# Side-chain swaps in a minibinder for a Chthoniobacter response regulator

The target was the response regulator receiver and SARP domain protein from Chthoniobacter, possibly just one domain of it: MSTLRILHVDDEVALTTIFQIVLEGSGRYEVREESCGRRALDTAREFRPDLILLDKEINGMNGEEVAAKLQEDPTLRGVPIAFVTGGVTRDEAAAESVPTLPKPVSPSELLRFVDDLLNFNACVGSEAK

The starting design was a 63-residue minibinder: MKEEVEFEKGDRVVRIVLDDDGELMVILWNKRKKTSLFLVESDDDAEDLFRRISRRLRERYLR

Backbone model:
Amino acid sequence: MSTLRILHVDDEVALTTIFQIVLEGSGRYEVREESCGRRALDTAREFRPDLILLDKEINGMNGEEVAAKLQEDPTLRGVPIAFVTGGVTRDEAAAESVPTLPKPVSPSELLRFVDDLLNFNACVGSEAK
Amino acid sequence: MKEEVEFEKGDRVVRIVLDDDGELMVILWNKRKKTSLFLVESDDDAEDLFRRISRRLRERYLR
């Protein structure tokens, strides 16, 4: 069974480490971290993720601007992008047009969020060898 | 029985706390600006996560 690939872009190394431990611990995901918003596009092209998680502030860069650049790239068209951010309530995050996971987050909340975004129960491509 | 480890690299600090109730708390801040809190609920294998996270961060922060 192949894993789905998640790119996590966040300049906070402790958080990318924690997210990797939690998500890969499920056995369902492979996580690549990227600590530099300027490299996010190159890393995404190389890794070919099934989901991109962005903090809204990366090295002082606006995460929304990073997301816009990723969405414009034809090789990443169709790859869902979601935010992980502080300073929003769960109700505010639920109202966002882009899927948003508010901080603080628990392992179960993280897994549920990612599972839902990847439509884990829709397995048309699950036979990939 | 409360366990706590702390790592610092440059302006960034991470503190990992396993409290007496078995709750795991990860506190992250930047000395130039405050950063977010990551909280782990006790029913998510908090002790195992505490040890795995601490080991991995020690490797990345070199101590």

All structures and binding effects described here were computed, not measured.

The site centred on a target helix bearing Val13, Ala14, Thr17, Ile18 and Ile21, with acidic Asp11, Glu12 and Glu33 nearby and a loop around Pro104 alongside. The binder met it with a helix and a sheet. Each mutant carried one swap, made on the best design so far, called the current lead.

## p.Asp44His

Binder Asp44, in a loop, had no steady target contact. Set against the current lead, the mutant's predicted binding was indistinguishable, and the swap was not kept. Histidine made no steady contact either, and binder Arg52 lost its packing on target Ile21 without evident cost.

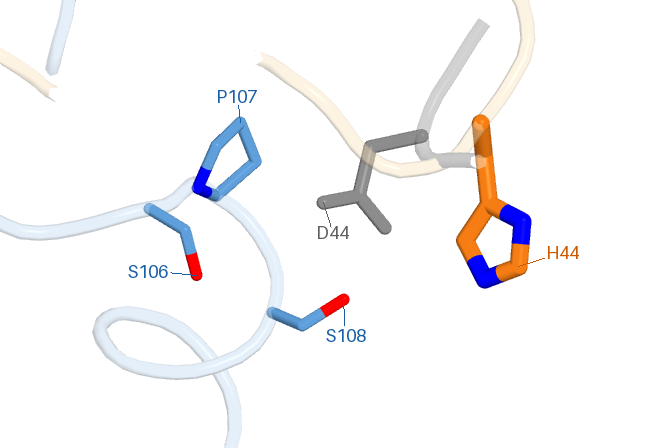
p.Asp44His with target Ser106, Pro107 and Ser108; close-ups show the old side chain gray, the new one orange and target residues blue. Dashes in these pictures mark polar contacts in a single prediction; the text follows the consensus of the predictions, so the two can differ.

## p.Arg12Pro

Binder Arg12, on strand 2, formed salt bridges with target Asp11 and Glu12. With proline there, binding was expected to decrease, so arginine stayed. Proline held no steady contact. Losing the charge pairing probably hurt, though proline may also have disturbed the strand.

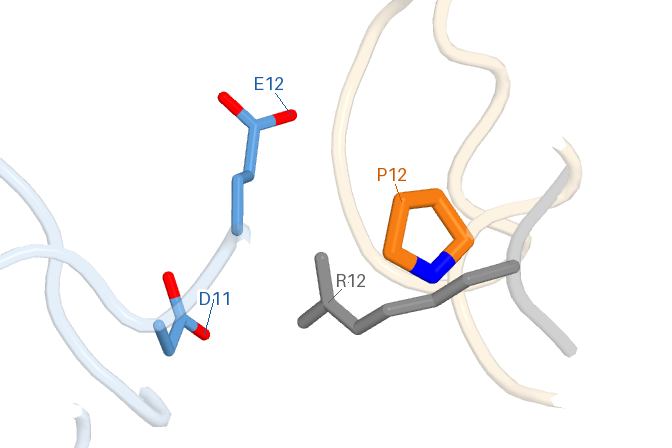
p.Arg12Pro with target Asp11 and Glu12.

## p.Leu57Phe

Binder Leu57, on the helix, packed against target Ala14 and Thr17. The mutant's predicted affinity came out behind the current lead's, and it was dropped. It could not be placed reliably on the target, so crowding by the larger ring was only a guess.

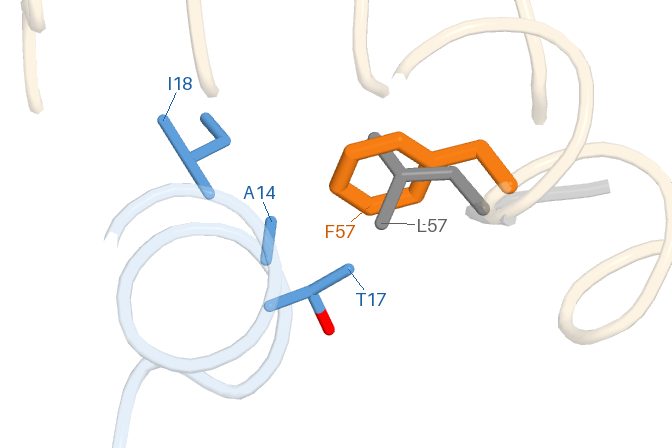
p.Leu57Phe with target Ala14, Thr17 and Ile18.

## p.Arg52Leu

Binder Arg52, also on the helix, rested on target Ile21. The swap reduced modelled binding and was discarded. Leucine might seem a natural partner for isoleucine, but no dependable bound arrangement emerged, leaving no contacts to explain the loss.

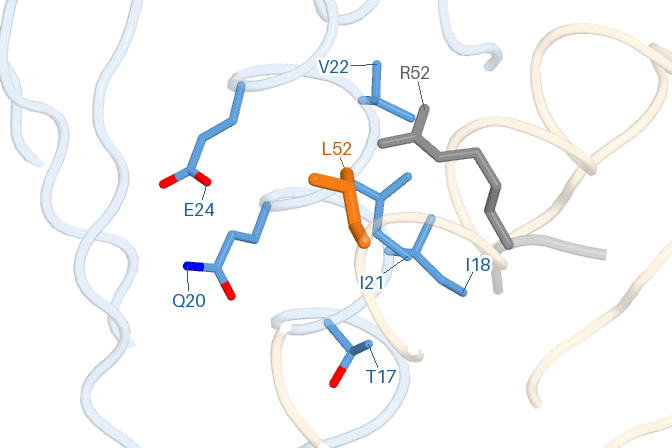
p.Arg52Leu, laid onto the earlier design's pose, with target Thr17, Ile18, Gln20, Ile21, Val22 and Glu24.

## p.Phe38Met

Binder Phe38, on strand 4, only grazed target Pro104 and Val105. Predicted target engagement was comparable with methionine, and phenylalanine stayed. Methionine brushed the same residues, suggesting that either hydrophobic side chain served for so light a contact.

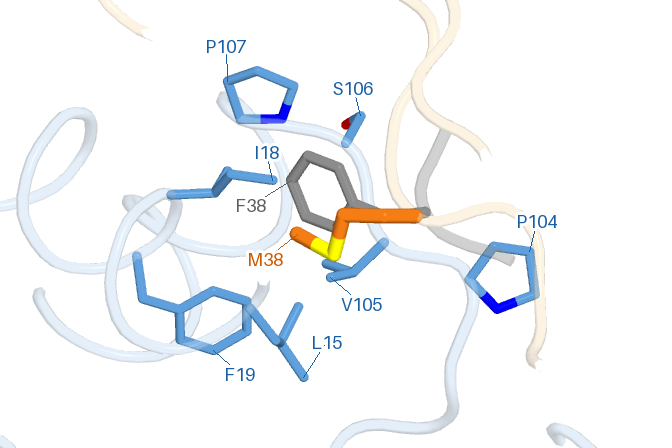
p.Phe38Met with target Leu15, Ile18, Phe19 and Pro104 through Pro107.

## p.Tyr61Arg

Binder Tyr61, near the helix's end, lightly touched target Glu12, Val13 and Ala14. The mutant was predicted to fall behind the current lead and was set aside. Arginine found no steady partner, despite the nearby glutamate. The ring may have contributed more than its slight contacts implied.

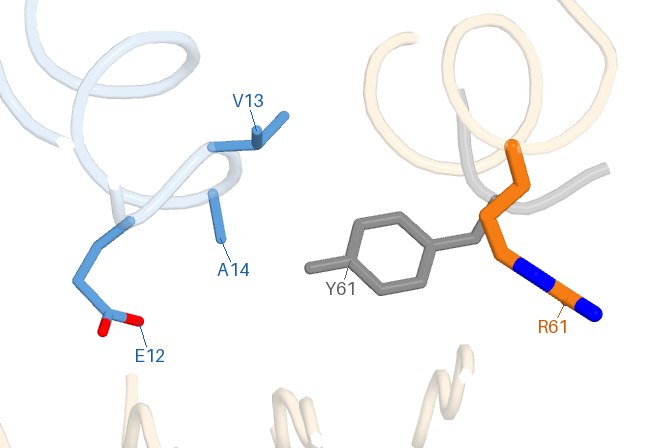
p.Tyr61Arg with target Glu12, Val13 and Ala14.

## p.Glu41Asp

Binder Glu41, in a loop, skimmed target Ser106, Pro107 and Ser108. Against the current lead, the mutant's computed binding was no different, and it was not adopted. Aspartate kept the charge and grazed only Pro107, so the extra reach apparently mattered little.

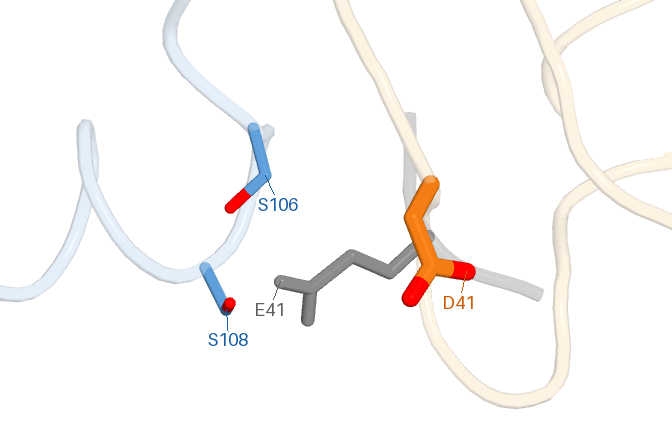
p.Glu41Asp with target Ser106 and Ser108.

## p.Tyr61Ile

This swap replaced the binder tyrosine that brushed target Glu12, Val13 and Ala14. Binding was expected to weaken, and tyrosine was retained. The mutant's placement was uncertain. Together with the arginine result, this hinted that neither length nor hydrophobicity alone could replace the ring.

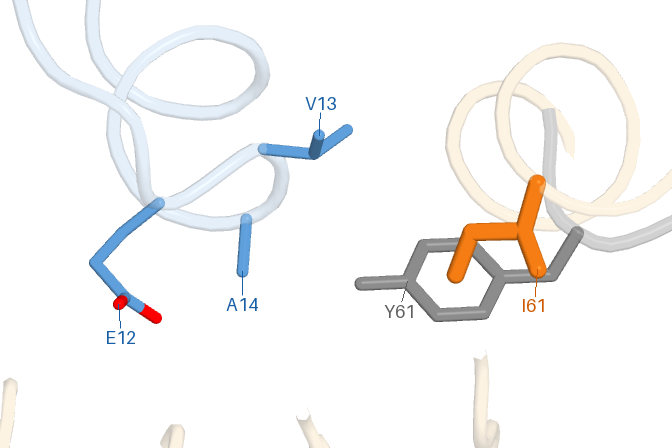
p.Tyr61Ile with target Glu12, Val13 and Ala14.

## p.Ser36Val

Binder Ser36, on strand 4, made no lasting target contact. The mutant's predicted affinity came out ahead, and it became the current lead.

Valine packed on target Pro104. Further along, binder Leu37 gained a backbone-to-backbone hydrogen bond with target Val105, and binder Phe38 settled on target Ser106 and Pro107. Valine is nonpolar and favors extended backbones, so it plausibly helped seat the whole strand against this loop.

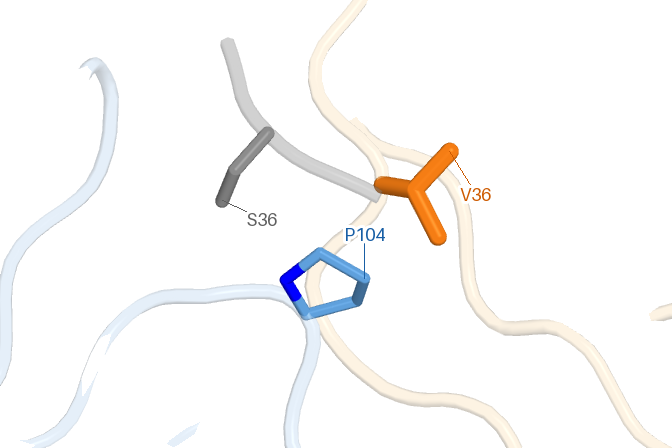
p.Ser36Val with target Pro104, the old binder laid onto the new pose.

## p.Arg52Gln

In the current lead, binder Arg52 still lay against target Ile21. The swap left modelled binding as it was and was not kept. Glutamine packed on the same isoleucine, so the charge seemed dispensable. Unlike leucine, tried on the starting design, it preserved a flexible stem with a polar tip.

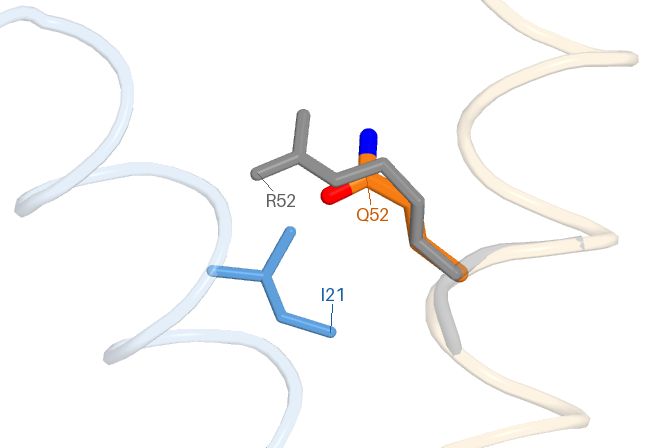
p.Arg52Gln with target Ile21.

## p.Leu39Val

Binder Leu39, on strand 4, hydrogen-bonded through its backbone to the backbone of target Val105. Predicted target engagement improved, and this mutant became the current lead. Valine kept that bond and added packing on target Ser106. Branching close to the backbone probably steadied the strand and fitted the loop more snugly.

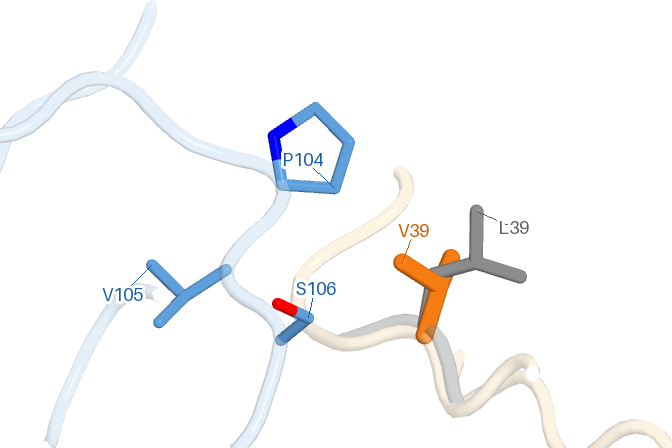
p.Leu39Val with target Pro104, Val105 and Ser106.

## p.Val39Asn

Binder Val39 had the backbone bond to target Val105 and packed on target Ser106. The mutant was predicted to trail the current lead, so valine stayed. Asparagine kept the bond and packed on target Pro104, but lost Ser106. All three residues tried here made the bond, so the differences likely came from side-chain fit and strand preference.

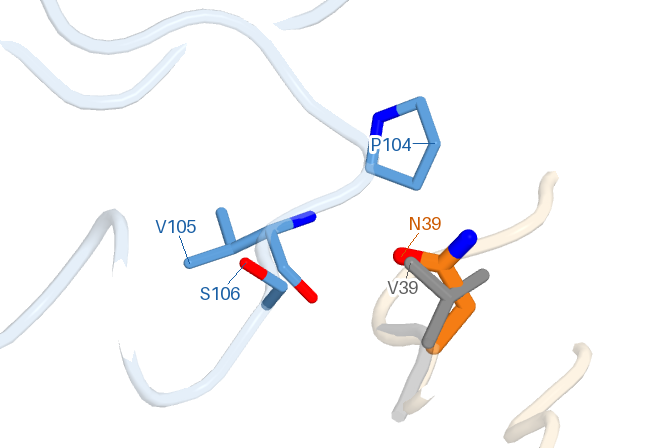
p.Val39Asn with target Pro104, Val105 and Ser106.

## p.Val36Pro

Binder Val36 packed against target Pro104. Set against the current lead, the mutant's predicted binding was indistinguishable, and valine remained. Proline preserved that packing, although binder Arg52 slipped off target Ile21. Since proline is a poor strand former, compact nonpolar contact better explained what this position needed than strand preference did.

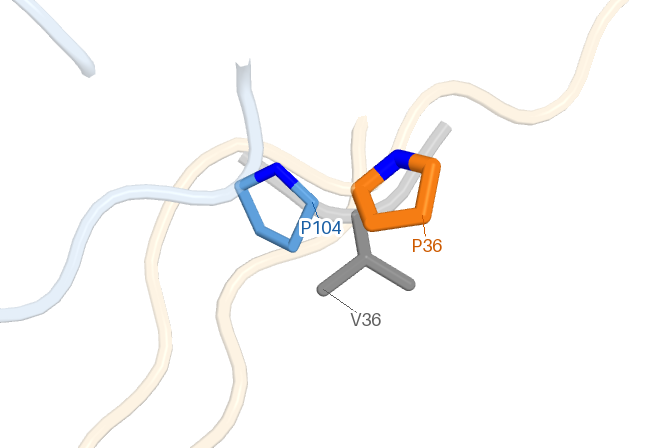
p.Val36Pro with target Pro104.

## p.Leu49Tyr

Binder Leu49, on the helix, only just reached target Ile21, Val22 and Pro107. With tyrosine, binding was expected to increase, and the mutant became the current lead. The ring packed on all of them, apparently filling space between the target's helix and loop that leucine had left open.

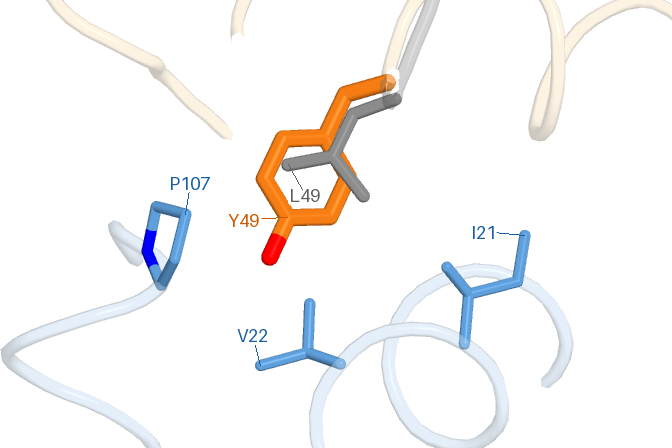
p.Leu49Tyr with target Ile21, Val22 and Pro107.

## p.Leu28Ala

Binder Leu28, on strand 3, packed on target Glu12. Predicted affinity came out even, and the swap was not carried forward. Alanine hardly reached Glu12, but binder Leu37 now packed on target Glu12 and Leu15, perhaps compensating. Meanwhile, binder Val39 lost its packing on target Ser106, and binder Tyr61 came away from target Val13.

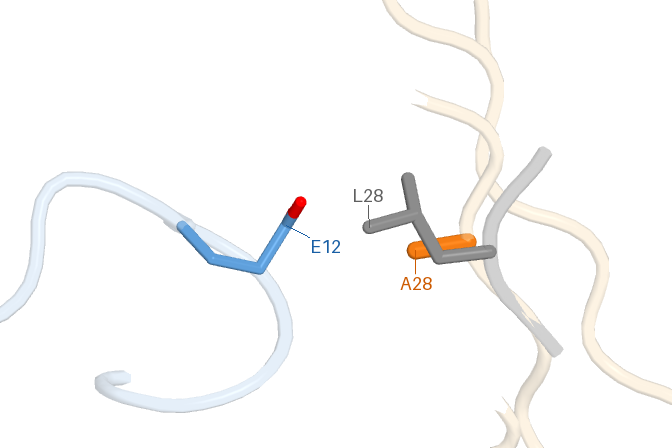
p.Leu28Ala with target Glu12.

## p.Phe38Leu

By now, binder Phe38 packed on target Ile18, Val22, Val105, Ser106 and Pro107. The swap lowered modelled binding and was dropped.

Leucine kept those contacts except Val22, and binder Val39 lost target Ser106. New packing by binder Leu37 on target Ala14, Leu15 and Ile18 did not make up the difference. The ring's reach probably mattered once the strand was seated; methionine had been tolerated when this position scarcely met the target.

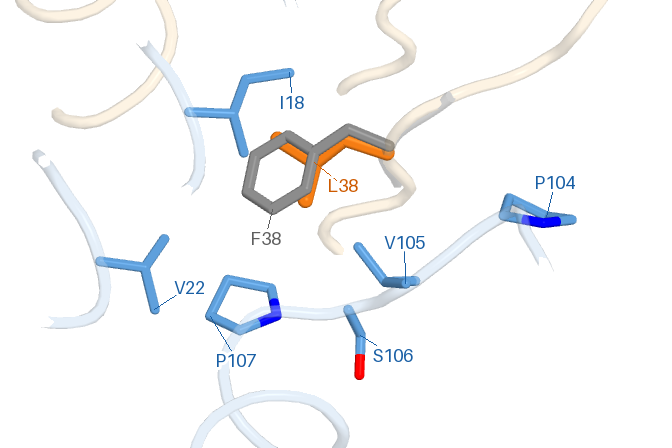
p.Phe38Leu with target Ile18, Val22 and Pro104 through Pro107.

## p.Ser42Asp

Binder Ser42 sat in a loop without steady target contact. Predicted engagement was comparable to the current lead's, and serine stayed. Aspartate also stayed clear of the target, presumably leaving its charge with nothing to act on.

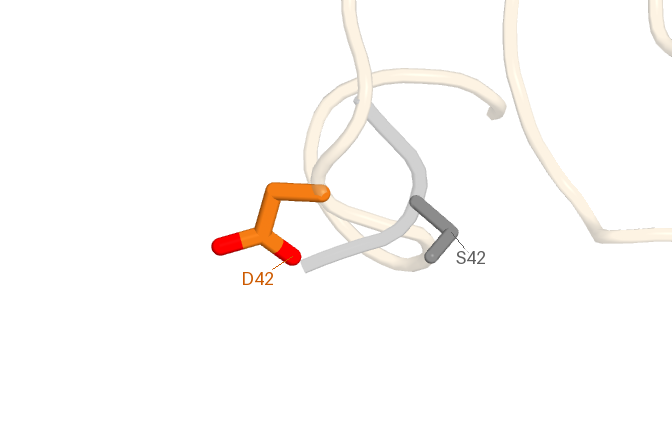
p.Ser42Asp, with no target residue close enough to draw.

## p.Arg52Gln on the Tyr49 lead

Binder Arg52 packed on target Ile21, which binder Tyr49 now shared. The mutant was predicted to finish level with the current lead, and arginine was kept. Glutamine again maintained the packing, supporting the inference that this contact needed no charge.

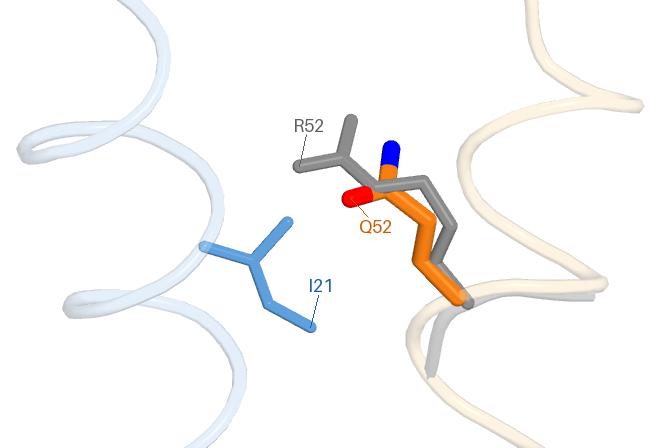
p.Arg52Gln with target Ile21.

## The final design

The best design carried p.Ser36Val, p.Leu39Val and p.Leu49Tyr: MKEEVEFEKGDRVVRIVLDDDGELMVILWNKRKKTVLFVVESDDDAEDYFRRISRRLRERYLR

It was predicted to bind far better than the starting design, with a confidently modelled interface.

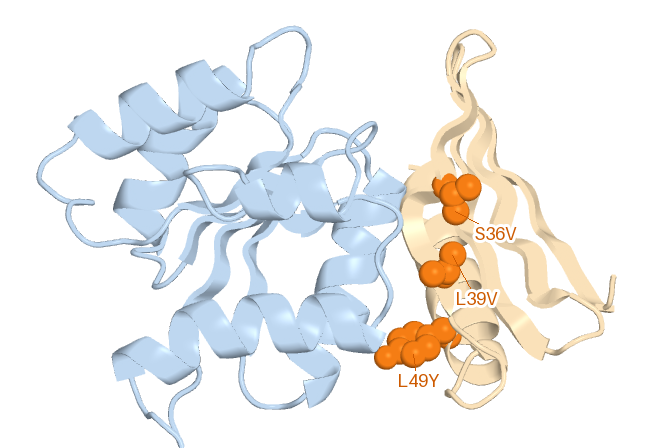
The final complex, target pale blue and binder pale orange, with side chains that differ from the start as orange spheres.

## What this target wanted from a binder

The predictions favored a strand seated along the target loop from Pro104 to Pro107, with the backbones of binder residues 37 and 39 hydrogen-bonded to target Val105. Binder position 36 suited a compact nonpolar residue, valine or proline, and position 39 preferred valine. Aromatic rings at binder positions 38 and 49 did better than leucine at bridging the target's loop and its hydrophobic helix face around Val22.

Along that target helix, the models favored keeping binder Leu57 against Ala14 and Thr17, and binder Tyr61 beside Val13. Binder Arg12 supplied a positive partner for target Asp11 and Glu12. Binder Val14, Val26, Val40, Ile53, Arg56 and Arg60 also lined the interface, the last pairing with target Glu33, but their requirements went untested.

The predictions argued against proline at binder position 12, leucine at 38 or 52, asparagine at 39, phenylalanine at 57, and arginine or isoleucine at 61. Alanine at 28, glutamine at 52 and the loop swaps at 41, 42 and 44 were tolerated but offered no predicted gain.